# Side-chain recognition between a minibinder and a Lacibacter DUF4878 protein

The starting design is a 66-residue minibinder that lays two helices against a DUF4878 domain-containing protein from Lacibacter. All structures and outcomes here are model predictions, not experimental results.

Target sequence: MMKKLSLILVVAIGLYACKQKRERPTDEVDTARQFIRSSLNGDYEWARELMIKDSLNLYELGVIEKKYNEEMSKKDKEGYKNSTIVIHSVENVSDTVAIVNYSNTYKNKPMPLKVIKRDGIWQVDLNYTFTGNL

Starting binder: SAARIDSLRSFIEMFADNIAFVKREIQKAEDAGKPNSKDARLARIAHKGMKVNKARLEGELAAELS

Predicted structure:
Amino acid sequence: MMKKLSLILVVAIGLYACKQKRERPTDEVDTARQFIRSSLNGDYEWARELMIKDSLNLYELGVIEKKYNEEMSKKDKEGYKNSTIVIHSVENVSDTVAIVNYSNTYKNKPMPLKVIKRDGIWQVDLNYTFTGNL
Amino acid sequence: SAARIDSLRSFIEMFADNIAFVKREIQKAEDAGKPNSKDARLARIAHKGMKVNKARLEGELAAELS
């Protein structure tokens, strides 16, 4: 009994340590790719780390997460998880603002994503997808 | 171009879907007796902004089709 409990604890620590090693993206395209992949996989914990953390942005990600958890079928979740991200274009509106036009191979529907640079860090700003700042 | 028109139509549809969802969330908050909760206030801000964005994209689409 004690040996099995000790092994379980060691495994849990290892899984926690691996989760903590995820590296932040270094440019606007990688930021967009990581956010999109996280959202497609239902990993809203990491998606949240990649975005601007003001109240409106957190609310808007919460809406996306709520739709995923409460309205999305198992079939759709698997379809998104198995899909590939296609980047159609990246428009650098300025040195600190990029608009990424992308789709996934499950739905093949063009979608916009705004990524902004603040204090040297690229972050997703969902105001582009829920509120206006195009 | 045909690709730009397709993108604009898709973006507009996305905004329409998200507007409808947020409108339902506002109604739920009102029905629950919490019209002034933080989430309800944020939902109304998001709703207004998405409507502005949708209208602007509709104008861009109309310009592409003319």

Along the binder's first helix, S10, F11 and M14 cover a loop and strand of the target at P110–P112, while F15 and N18 meet target F130. Farther on, F21 rests against a target helix at V63, K66, K67 and E71. Binder E13 and E25 form salt bridges with target K109 and K66, respectively. From the second helix, L42, A43 and I45 cover the patch around target L56 and Y59, and M50 reaches target F130.

Each round makes swaps in the template, the best binder so far.

## 1. F15R/E25H

The binder with F15R/E25H is predicted to underperform the template. R15 hydrogen-bonds to the target backbone at Y128–F130 but loses the phenylalanine's packing against target T129. H25 trades the salt bridge to target K66 for contact with target Y59. The new hydrogen bonds may not repay these losses, and both swaps are dropped.

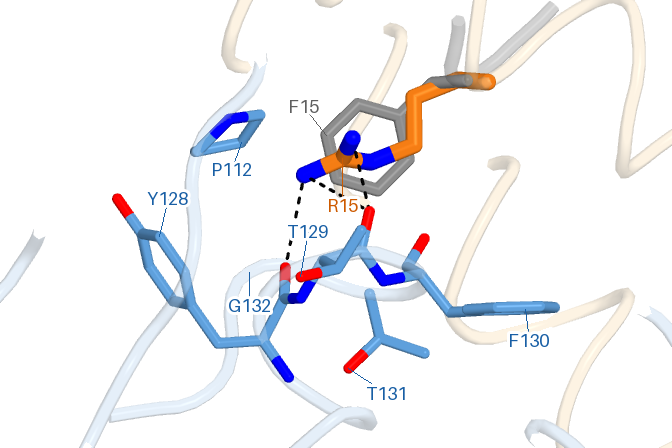
F15R beside target Y128, T129 and F130, with the old side chain gray, the new one orange and target residues blue. In every panel, a dashed line is a polar contact in that particular model; the text follows the consensus of the predictions, so the two can differ.

## 2. E13G/E25S

Once E13G/E25S is introduced, the modelled interaction persists essentially unaltered. The salt bridges to target K109 and K66 both disappear, and S25 only grazes target Y59. Such ion pairs may contribute little because water competes for the charges. The template stays.

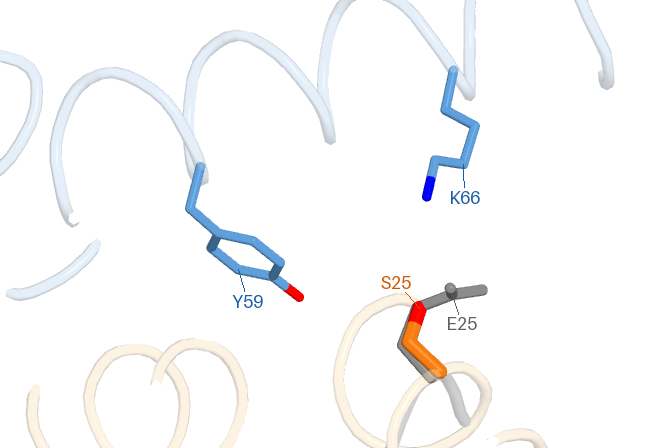
E25S near target Y59 and K66.

## 3. G49H/N53T

Given G49H/N53T, the model expects similar binding. H49 merely brushes target L56 and F130, while position 53 shifts from target G132 to T129. One small contact seems to replace another, and neither swap is kept.

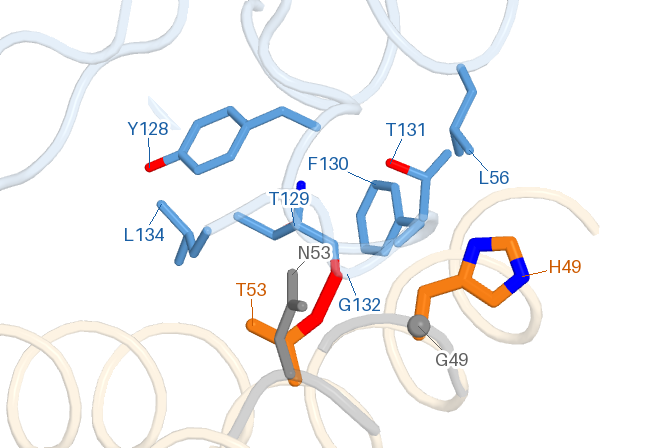
G49H and N53T near target L56, T129, F130 and G132.

## 4. D6L/M14F

The binder with D6L/M14F is predicted to outbind the template. L6 settles against target P110, which aspartate hardly reached. F14 keeps target M111 and T129 and exchanges P112 for F130. Elsewhere, binder K38 gains a hydrogen bond to target S55. Both swaps plausibly improve nonpolar packing, and they enter the template together.

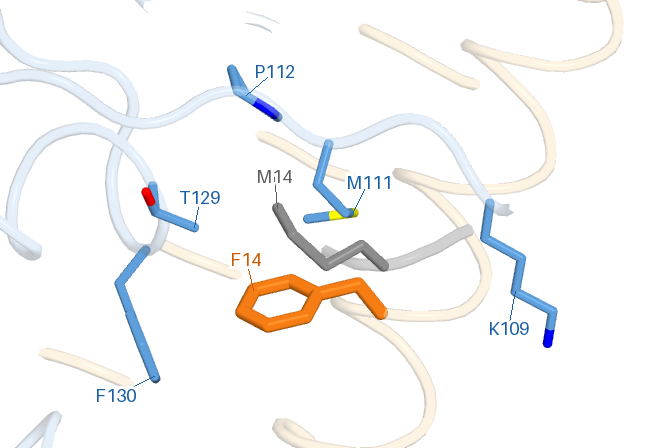
M14F among target M111, P112, T129 and F130.

## 5. F11Q/A46L

Once F11Q/A46L is introduced, the computed interaction strengthens. Q11 lies against target M111 and P112, as phenylalanine did. Where A46 met only target Y59, L46 also reaches E60 and F130, and binder D39 now rests on target Y59 too. Leucine may fill space that alanine left empty, though its effect is not isolated. Both swaps carry forward.

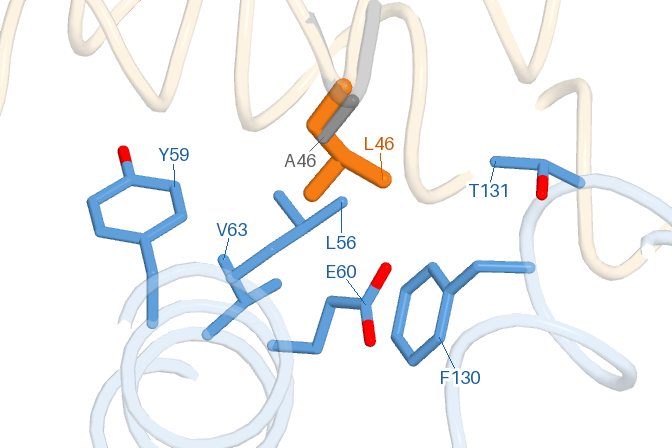
A46L among target Y59, E60 and F130.

## 6. A43M/L46Y

Given A43M/L46Y, the model expects diminished binding. M43 largely loses alanine's contact with target Y59, and Y46 meets target V63 instead of F130. Binder N18 also leaves target F130, and the contacts made by L6 and K38 lapse, despite gains at S10, E13 and K28. The bulkier pair may shift how the helices sit, and is discarded.

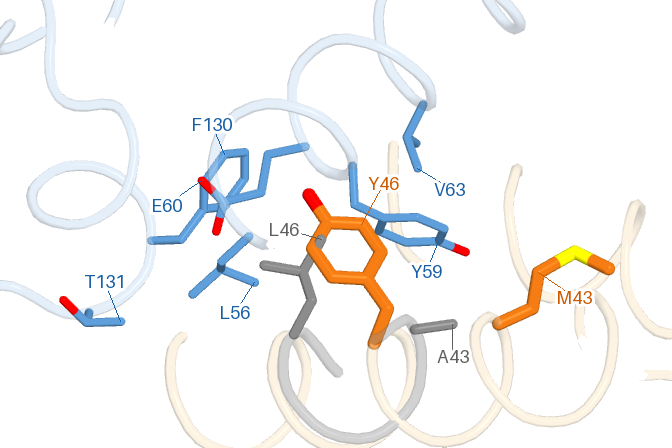
A43M and L46Y near target Y59, E60, V63 and F130.

## 7. D17E/A40G

The binder with D17E/A40G matches the template in predicted binding. Either acid at position 17 only skims target K67, and position 40 has no lasting contact before or after. Both appear peripheral, and the template stands.

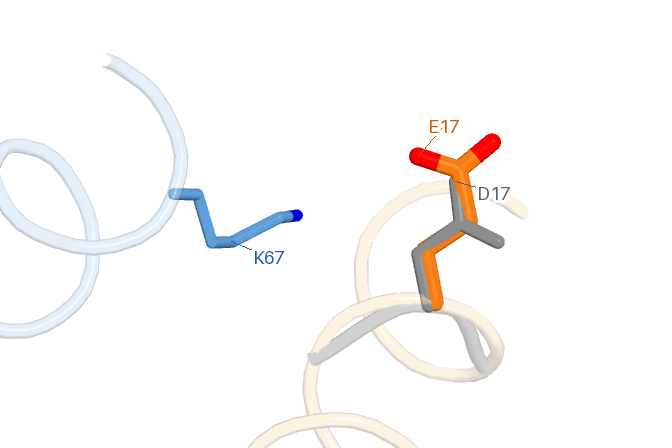
D17E beside target K67.

## 8. Q11R/D39E

Once Q11R/D39E is introduced, predicted binding holds roughly steady. R11 preserves the packing against target M111 and P112, probably through its aliphatic stem. E39 sits more loosely on target Y59 than aspartate did. Neither swap is adopted.

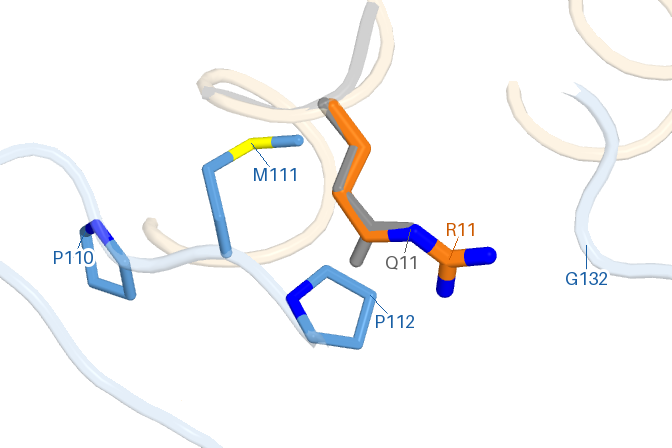
Q11R beside target M111 and P112.

## 9. F21K/A43T

Given F21K/A43T, the model expects greatly diminished binding. It cannot place this variant reliably, so only the old contacts offer clues. Lysine would put a positive charge where F21 lay against target V63, K66 and K67, and branched threonine might crowd target Y59. The template is retained.

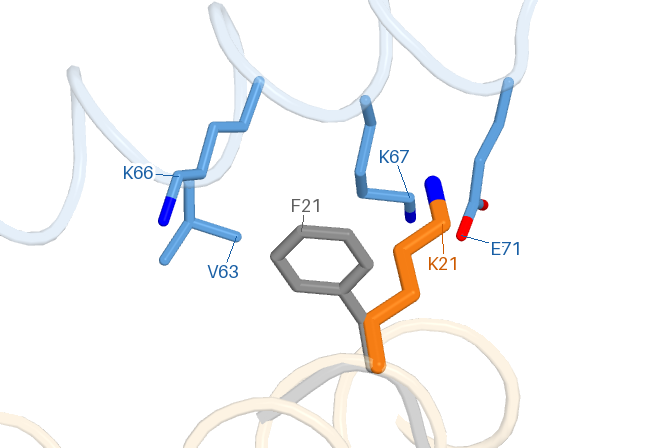
F21K, laid onto the template's pose, near target V63, K66, K67 and E71.

## 10. N18M/G49N

The binder with N18M/G49N is predicted to match the template. M18 gives up a hydrogen bond to target K67 for packing against target V63 and K67, while keeping F130. N49 comes to rest on target T131. New polar contacts appear elsewhere, but binder F14 loses target T129. Gains and losses may cancel, and the template is unchanged.

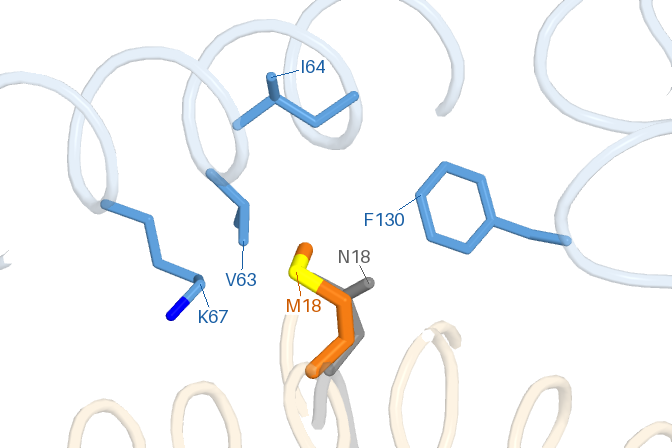
N18M among target V63, K67 and F130.

## 11. V22W/K38M

Once V22W/K38M is introduced, the predicted interaction weakens sharply, and no dependable bound arrangement emerges. V22 sat at the edge of contact with target V63, where tryptophan may be too large. Methionine cannot reproduce K38's hydrogen bond to target S55. Either swap could be responsible, and both are dropped.

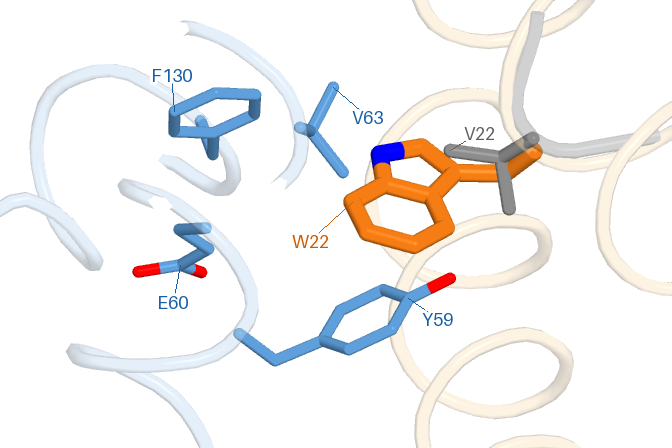
V22W, superimposed on the template's pose, near target Y59, E60, V63 and F130.

## 12. Q11Y/F21M

Given Q11Y/F21M, the model expects little change in binding. Y11 keeps target M111 and P112, adds L134 and hydrogen-bonds to target N101. M21 retains target K66 and K67 but loses V63 and E71. Gains around position 11 may offset the smaller footprint, or methionine may simply suffice. The template stays.

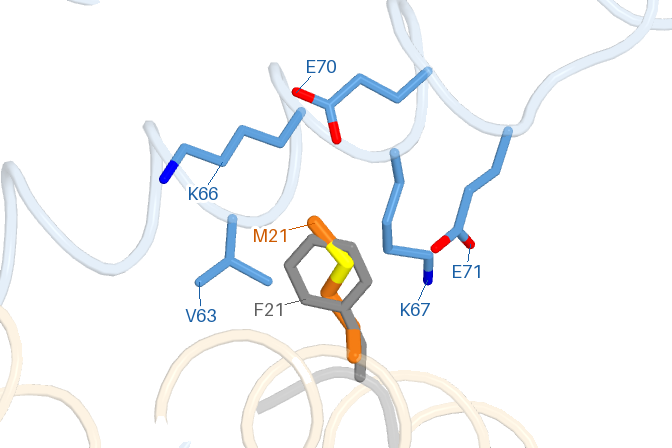
F21M beside target V63, K66, K67 and E71.

## 13. D39I/M50F

The binder with D39I/M50F falls far below the template in predicted binding. I39 still meets target Y59, but F50 loses methionine's contact with target F130 and only grazes E60. Binder N18 and L46 lose target F130 as well. A rigid ring may not fit where flexible methionine did, unsettling the whole cluster. The pair is discarded.

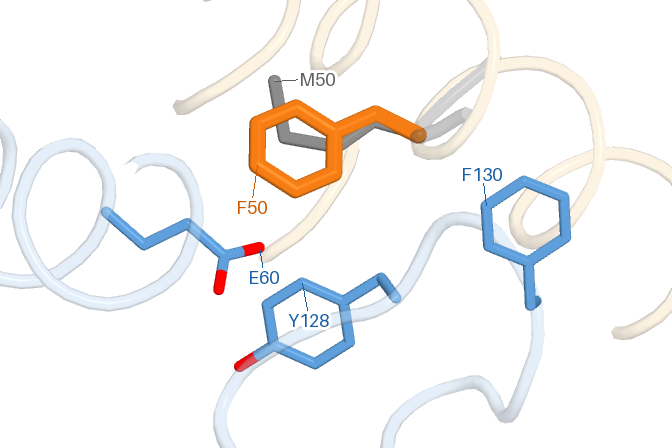
M50F near target E60, Y128 and F130.

## 14. L6A/E13D

Once L6A/E13D is introduced, the modelled interaction remains much the same. A6 scarcely reaches target P110, and the shorter D13 loses the salt bridge to target K109. New polar contacts, from S10 to target P110 and from D17 to target K67, may compensate. L6 thus looks dispensable, though the template keeps it and E13.

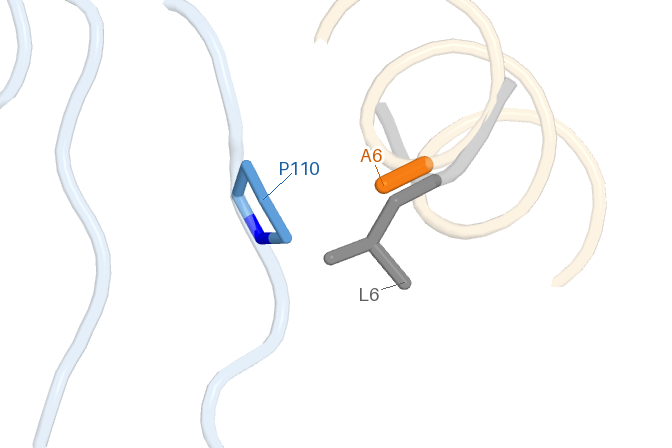
L6A beside target P110.

## 15. S10Q/Q11V

Given S10Q/Q11V, the model expects nearly unaltered binding. Q10 keeps target K109 but loses P110, and V11 keeps target M111 but loses P112. Nearby contacts reshuffle, with binder S7 replacing L6 against target P110. This edge seems to accept several arrangements, and neither swap is kept.

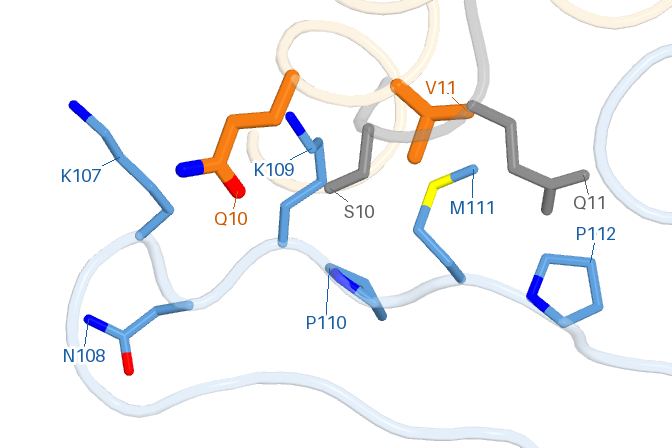
S10Q and Q11V along target K109, P110, M111 and P112.

## 16. F14I/K28R

The binder with F14I/K28R is predicted to underperform the template. I14 holds target M111 but no longer spans to T129 and F130, and binder N18 also loses target F130. R28 pairs with target E70 while approaching the like charge of target K66. Lost packing is a plausible cause, with repulsion perhaps contributing. Both swaps are dropped.

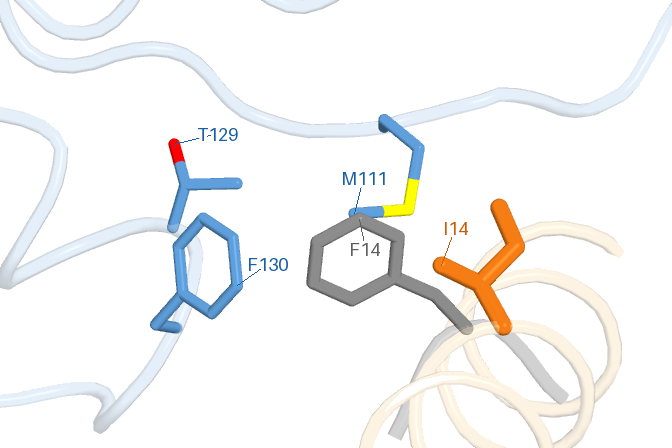
F14I beside target M111, T129 and F130.

## What the target asks of a binder

The best design is the template from round 5, carrying D6L/F11Q/M14F/A46L, and its predicted binding is far better than that of the start.

Final binder: SAARILSLRSQIEFFADNIAFVKREIQKAEDAGKPNSKDARLARILHKGMKVNKARLEGELAAELS

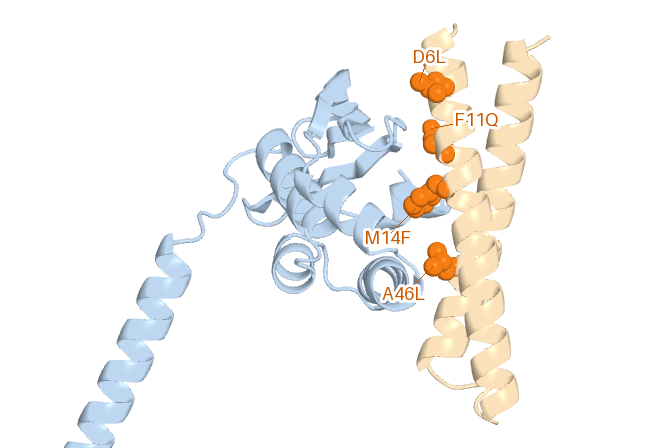
The final complex, with the target pale blue, the binder pale orange and side chains that differ from the start as orange spheres.

The predictions favor a close, mostly nonpolar fit around target F130: aromatic rings at binder positions 14 and 15, leucine at 46 and flexible methionine at 50, with asparagine or methionine at 18. Against the target helix, they favor a sizeable hydrophobic residue at 21 and small ones at 22 and 43. Binder L42 and I45 add packing there but are never varied. Because swaps come in pairs, each preference remains an inference.

Binder position 11 accepts varied side chains, and the salt bridges from 13 and 25 appear optional. The predictions argue against positive charge at 15 or 21, isoleucine at 14, enlargement at 43, and aromatic bulk at 22, 46 or 50. Added polar contacts do not appear to make up for a loosened fit around target F130.